Nanobody mutations against a DUF4258 domain-containing protein

The target is a DUF4258 domain-containing protein from Micrococcales, possibly a single domain of it.

Target sequence: MPIEWTTSAGKHKVPREDVLYAIANATGSEELQGHPGETTTVYVGHPHGQTDRYIEVIVAVRPPATLTIFHAMPLTDLYRHLI

Starting nanobody (VHH): DVQLVESGGGLVQAGGSLRLSCAASGFTFEDNNMYWGRQAPGKGREWVSGIYDGPDTKAYASSVKGRFTISRDNAKNTLYLQMNNLKPEDTALYYCVKEDNDDVITPSGDDSTYYWGQGTQVTVSS

Backbone model:
Amino acid sequence: MPIEWTTSAGKHKVPREDVLYAIANATGSEELQGHPGETTTVYVGHPHGQTDRYIEVIVAVRPPATLTIFHAMPLTDLYRHLI
Amino acid sequence: DVQLVESGGGLVQAGGSLRLSCAASGFTFEDNNMYWGRQAPGKGREWVSGIYDGPDTKAYASSVKGRFTISRDNAKNTLYLQMNNLKPEDTALYYCVKEDNDDVITPSGDDSTYYWGQGTQVTVSS
Repeated sequence: MPIEWTTSAGKHKVPREDVLYAIANATGSEELQGHPGETTTVYVGHPHGQTDRYIEVIVAVRPPATLTIFHAMPLTDLYRHLI
Repeated sequence: DVQLVESGGGLVQAGGSLRLSCAASGFTFEDNNMYWGRQAPGKGREWVSGIYDGPDTKAYASSVKGRFTISRDNAKNTLYLQMNNLKPEDTALYYCVKEDNDDVITPSGDDSTYYWGQGTQVTVSS
């Protein structure tokens, strides 16, 4: 599945490898309200295996096969329940 | 200077509705994630809702999902919170919140700086 990265995904300077690690090793996720025709999900996880810090990553999936990462930053309290 | 001025608070009976507004200035409003926070008497601040600068994406704390709707009008530099079916536990000082996003050249998630307005009081009687 091709992964697309928006400019907004890089806004908080989270390295792409950390973003992918957090998605793959997420401690929690939930669906958000987003654009019709897409499924929008927030993932919470560690940016790598050597830390107790968390990041949040928001991903939109548009059928049949487009995955877009448009938000990644240190964890906010909005998603602390997903730890 | 970043300025965030909240309005629209007041006293309302349970089950009622209020619409909060936040007039924003001093930054490029449309490029910023914006949030509502609140602080109930004797409690810490909590995040209520967020709206992102990407695809029209919105987030809500579980206690307000289905009752509150965040929105923004980028032409007017204004953030809104429509609050329906209000409950006494929604009583709080409500704040408009801007993330510090000067391109977040040095982001530190644990130490991120946020700009909070002065707040608008919402009081819900039973």

Numbering is sequential along each chain, and all mutations are in the binder. The starting site spans the target's K11 and H12, strand residues I58, F70 and H71, and loop residues L32, Q33 and D77 to Y79. All structures and outcomes are predictions, with no measured affinity behind them. Each variant is compared with the baseline, the best design so far.

1. P55R (CDR2) with I105Y (CDR3) has a positive predicted effect. Unlike proline, R55 engages the target steadily, contacting H35 and F70 and forming a salt bridge with E38. I105 only grazes the target's K13, whereas Y105 lies against its K13 to P15, P47, R53 and I55 and makes a backbone hydrogen bond with H12. Either mutation could account for the gain, and both enter the baseline.

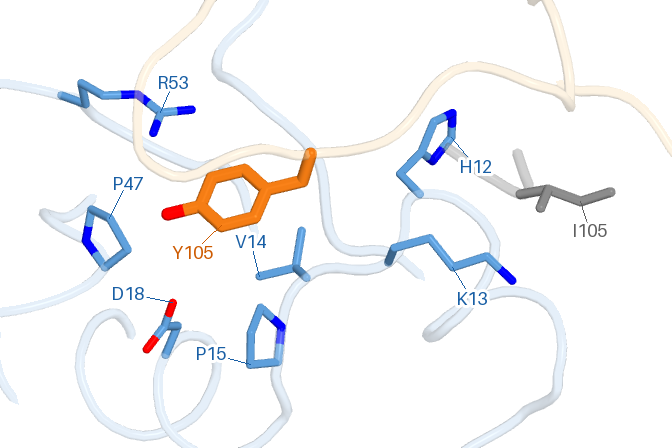
I105Y near target H12 to P15, P47 and R53, with the old side chain gray, the new orange and target residues blue. Only one of the repeated predictions is pictured each time, with dashes for its possible hydrogen bonds; a bond that most other predictions lack is treated as absent in the text.

2. For Y52K with D53N, both in CDR2, the predicted effect is strongly negative. In the baseline, Y52 rests against the target's I58, H71 and Y79, hydrogen-bonding to Y79, while D53 pairs with target K11. The variant cannot be placed reliably on the target, plausibly because an aromatic ring and a complementary charge disappear together. It is discarded.

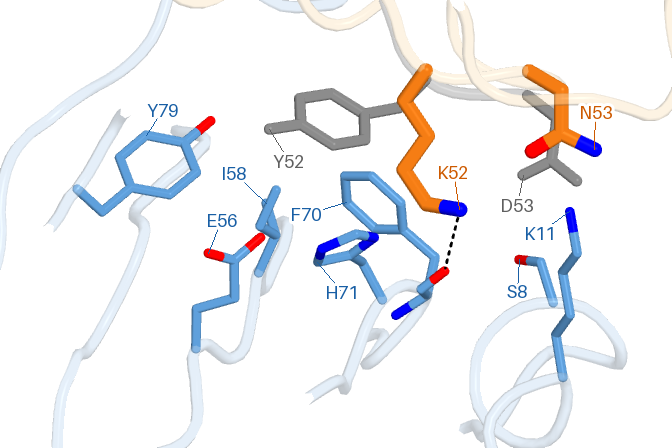
Y52K and D53N with target K11, I58, F70, H71 and Y79.

3. T106Y and Y114F, both in CDR3, give a positive predicted effect. Position 106 exchanges a backbone hydrogen bond to target R53 for packing against P47 and R53, although the binder's Y105 leaves R53. F114 settles against target M73, which tyrosine only brushed. Better nonpolar contact at either position may explain the gain, and both are kept.

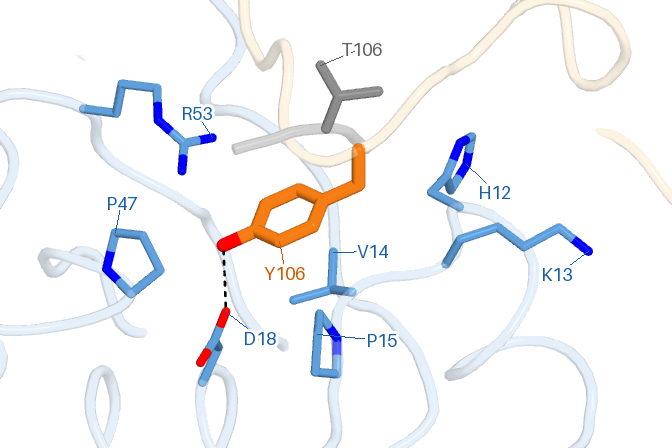
T106Y near target K13, P15, P47 and R53.

4. Y52W with E99D (CDR3) is predicted to have a large negative effect. D99 preserves glutamate's salt bridge to target K11 and hydrogen bond to H12. W52 contacts the target's I58, F70 and H71 but loses Y79, hydrogen-bonding to H71 instead. The binder's Y35 and W47 lose target L78 and D77, respectively, and its D111 approaches the like-charged D77. The larger ring may disturb the fit, though E99D could contribute. Neither is retained.

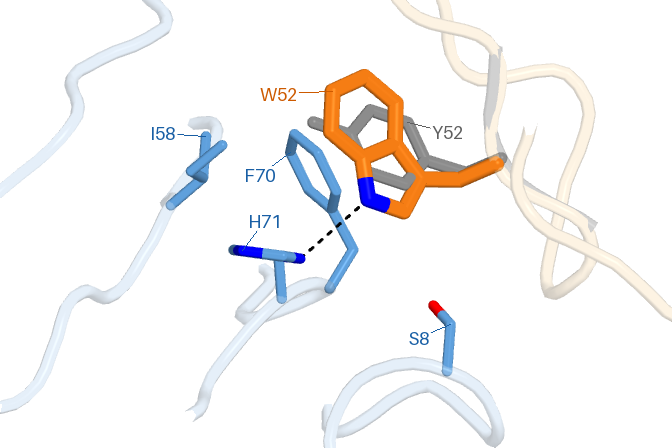
Y52W among target S8, I58, F70 and H71.

5. The predicted effect of R55E alone is negative. Arginine's salt bridge to target E38 and its contacts with H35 and F70 vanish, and glutamate finds no lasting partner. A positive side chain evidently suits the neighborhood of E38 better than a negative one, and R55 stays.

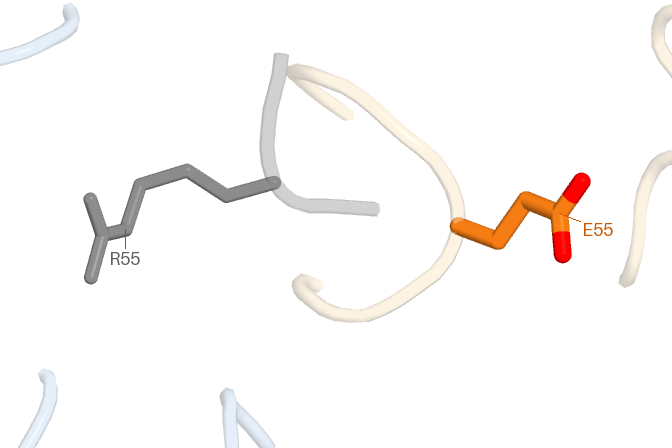
R55E, with no target residue close enough to draw.

6. G54Y, in CDR2, has a positive predicted effect. Where glycine makes no persistent contact, tyrosine reaches the target's T6, E38, A60, T68 and F70 and hydrogen-bonds to E38. The binder's Y52 also gains target F70 as R55 releases it. The ring appears to cover unused surface while its hydroxyl finds an acidic partner. This variant becomes the baseline.

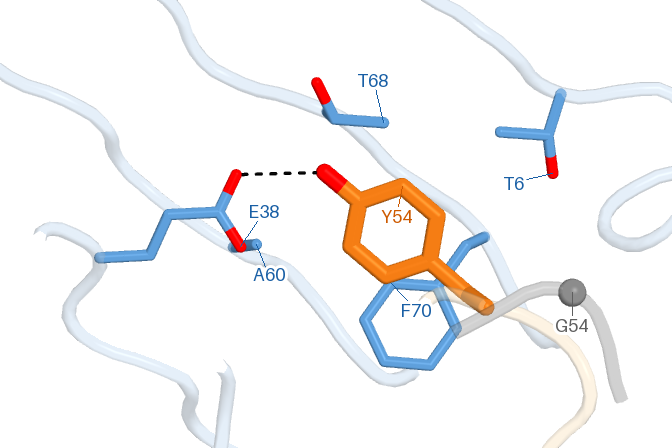
G54Y among target T6, E38, A60, T68 and F70.

7. With E30K (CDR1) and T113A (CDR3), the predicted effect is neutral. Neither position contacts the target consistently before or after, which probably explains why even a charge reversal is tolerated. The baseline stands.

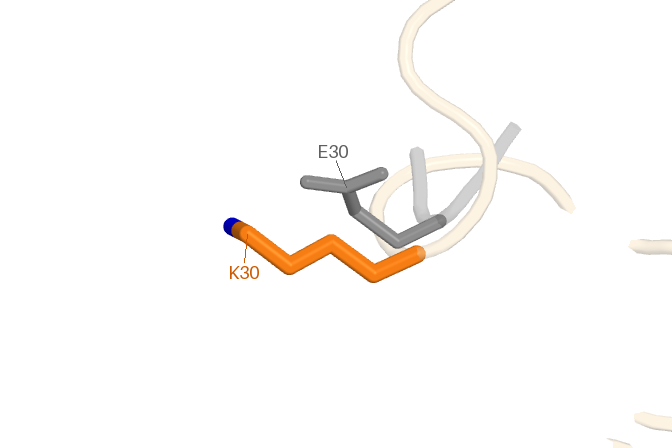
E30K, with no target residue near enough to show.

8. N101P, in CDR3, leaves the prediction about the same. Proline lies against target K11 as asparagine does, suggesting that this contact needs no amide. The binder's V104 and Y106 lose target H12 and K13, respectively, without evident cost. N101 is retained.

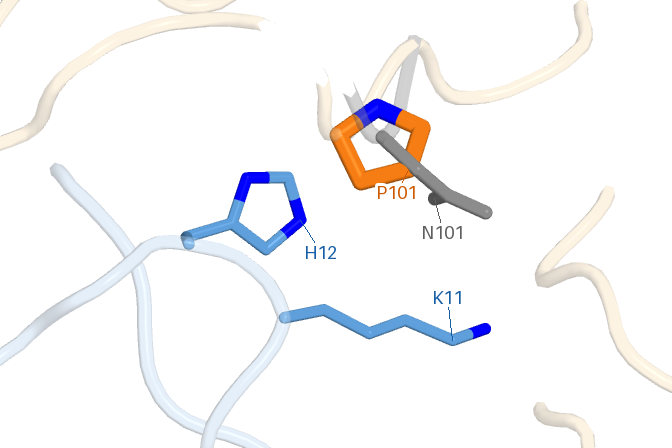
N101P beside target K11 and H12.

9. The predicted effect of D102A, in CDR3, is negligible. Neither side chain engages the target, so the charge seems dispensable. The binder's Y106 loses a hydrogen bond it makes to target D18 in the baseline, with no apparent penalty. The mutation is not adopted.

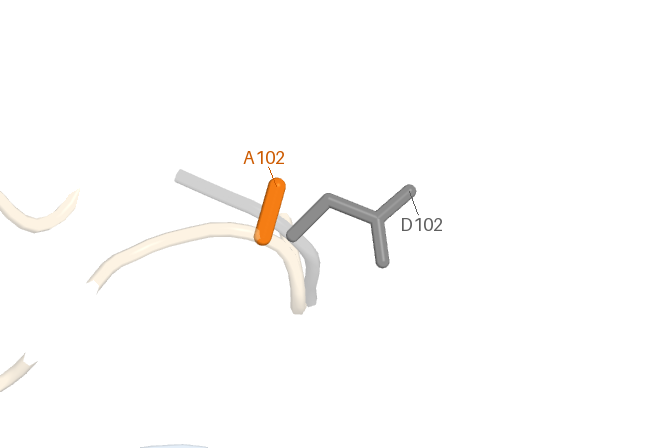
D102A, with no target residue within drawing distance.

10. D31I (CDR1) with Y106W is predicted to be neutral. Position 31 hydrogen-bonds to target K11 through its backbone, which isoleucine preserves. Baseline Y106 now covers the target's K13 to P15, D18, P47 and I55, whereas W106 contacts R53, I55 and P74. The binder's Y105 takes over target K13 to P15, perhaps compensating. Neither mutation is carried forward.

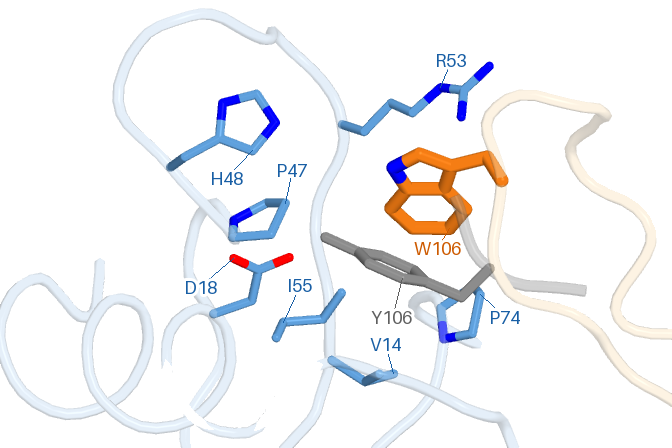
Y106W near target D18, P47, R53, I55 and P74.

11. R55S with E99Q yields a negative predicted effect. Serine only skims the target's H35 and E38, losing arginine's hydrogen bond and salt bridge. Q99 still touches target H12 but gives up the hydrogen bond to it and the salt bridge to K11. Lost charge pairing is a likely cause, though the mutations' shares cannot be separated. Both are dropped.

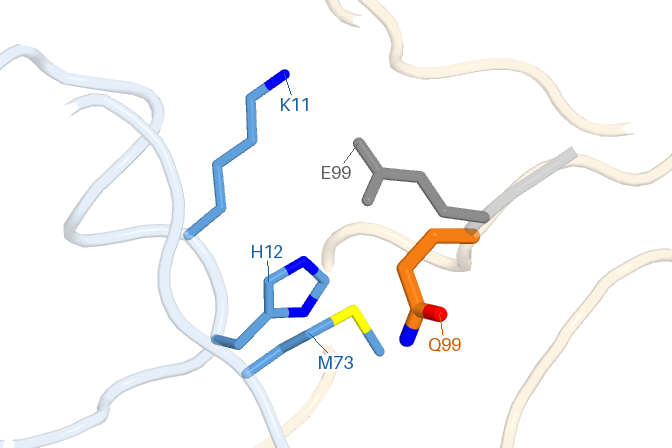
E99Q near target K11, H12 and M73.

12. D31A with Y106F makes little predicted difference. A31 keeps the backbone hydrogen bond to target K11. F106 exchanges tyrosine's broad contact and its hydrogen bond to target D18 for packing against R53, while the binder's Y105 again covers target K13 to P15. The neighboring rings seem able to substitute for each other. The baseline is unchanged.

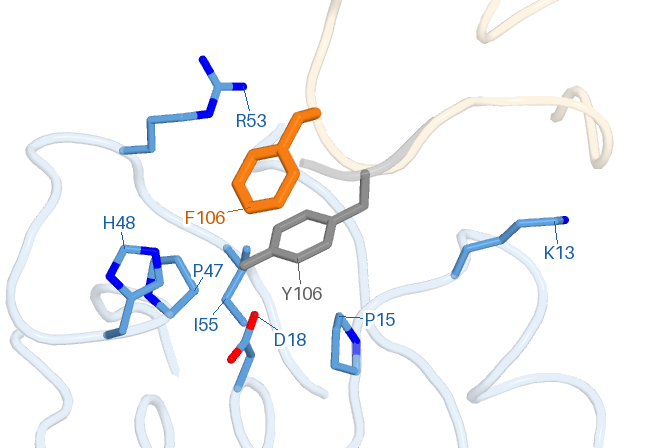
Y106F near target K13, P15, D18, P47 and R53.

13. For Y35W (CDR1) with Y52F, the predicted effect is negative. W35 maintains contact with target L78. F52 keeps the target's I58, F70 and H71 but lacks the hydroxyl that bonds to Y79. The binder's N33 and D53 also lose their links to target H71 and K11, respectively. The missing hydroxyl may be responsible, but so may the bulkier W35. Neither is kept.

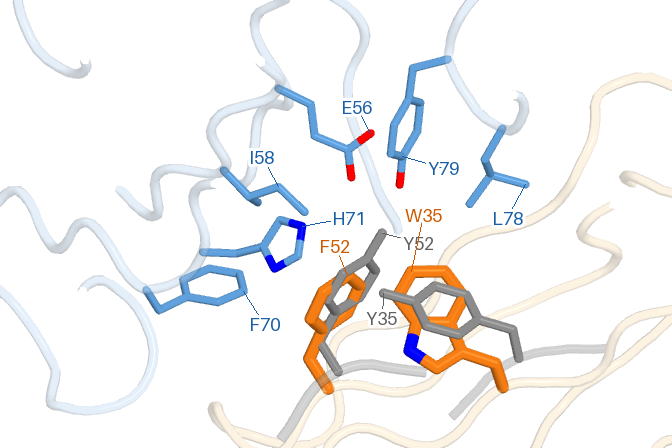
Y52F and Y35W with target I58, F70, H71, L78 and Y79.

14. T57V (CDR2) and D100Q (CDR3) together have no appreciable predicted effect. Valine, similar in shape to threonine, keeps the target's L32 and F70 and adds T40, so the hydroxyl appears unnecessary. Position 100 only grazes target H12 either way. The baseline remains.

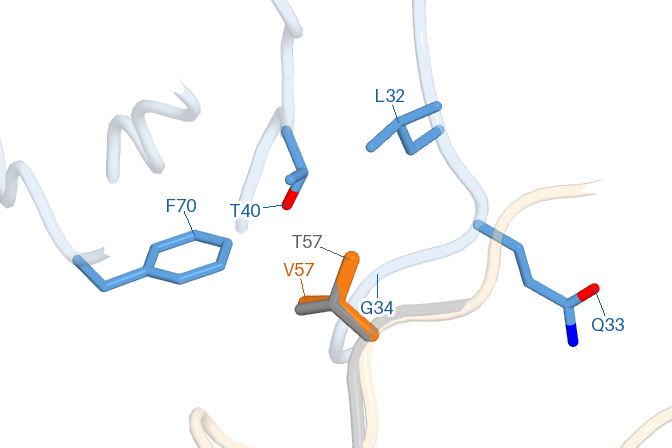
T57V beside target L32, T40 and F70.

15. The prediction is essentially unchanged by N101S with P107D, both in CDR3. Serine preserves the contact with target K11. D107 loses proline's backbone hydrogen bond to target R53 and forms no salt bridge despite the opposite charge. The mutations are set aside.

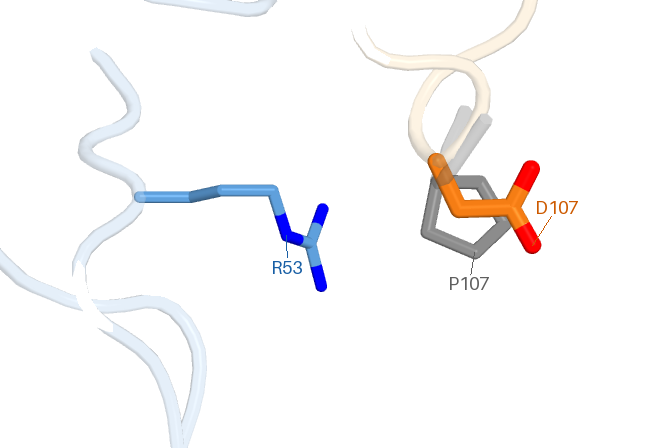
P107D beside target R53.

16. V104D, in CDR3, is neutral in its predicted effect. Valine rests on target H12, while aspartate scarcely reaches it, and the binder's Y106 loses target K13, P15 and its hydrogen bond to D18. These losses carry no clear penalty, which the contacts do not explain. V104 stays.

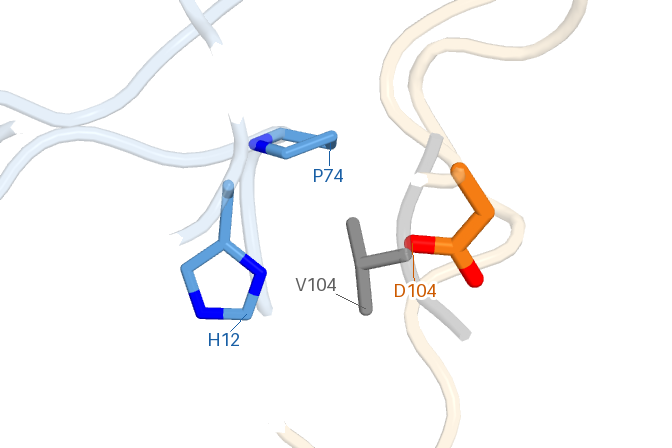
V104D near target H12 and P74.

The best design is variant 6, carrying G54Y, P55R, I105Y, T106Y and Y114F. Its predicted improvement over the start is large, and its interface is modelled with confidence.

Final sequence: DVQLVESGGGLVQAGGSLRLSCAASGFTFEDNNMYWGRQAPGKGREWVSGIYDYRDTKAYASSVKGRFTISRDNAKNTLYLQMNNLKPEDTALYYCVKEDNDDVYYPSGDDSTFYWGQGTQVTVSS

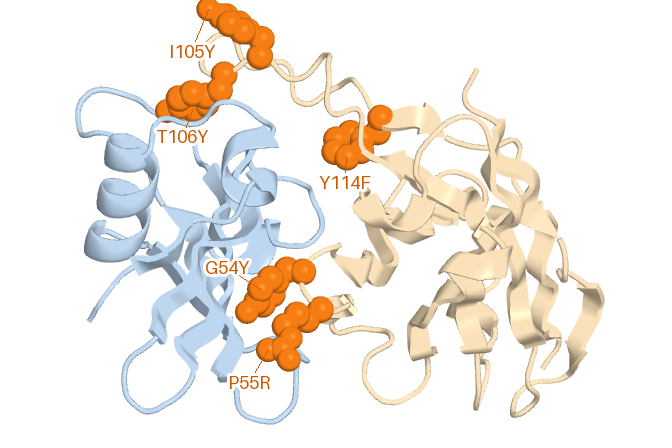
The final complex, with the target pale blue, the binder pale orange and side chains that differ from the start as orange spheres.

The predictions favor an interface centered on CDR2: tyrosine at 54 covering the target's A60, T68 and F70 and bonding to E38, arginine at 55 pairing with E38, and tyrosine at 52 bridging target I58, H71 and Y79. They also favor acidic residues at binder positions 53 and 99 facing target K11, although these, like Y52, are only changed alongside other mutations. In CDR3, aromatic rings at 105 and 106 appear to suit the target's K13 to P15 and P47, as phenylalanine at 114 suits M73. Binder positions 30, 31, 57, 100 to 102, 104, 107 and 113 tolerate the substitutions tried. The predictions argue against an acid at 55 and, less specifically, against replacing Y52 or removing the charges that pair with target K11 and E38.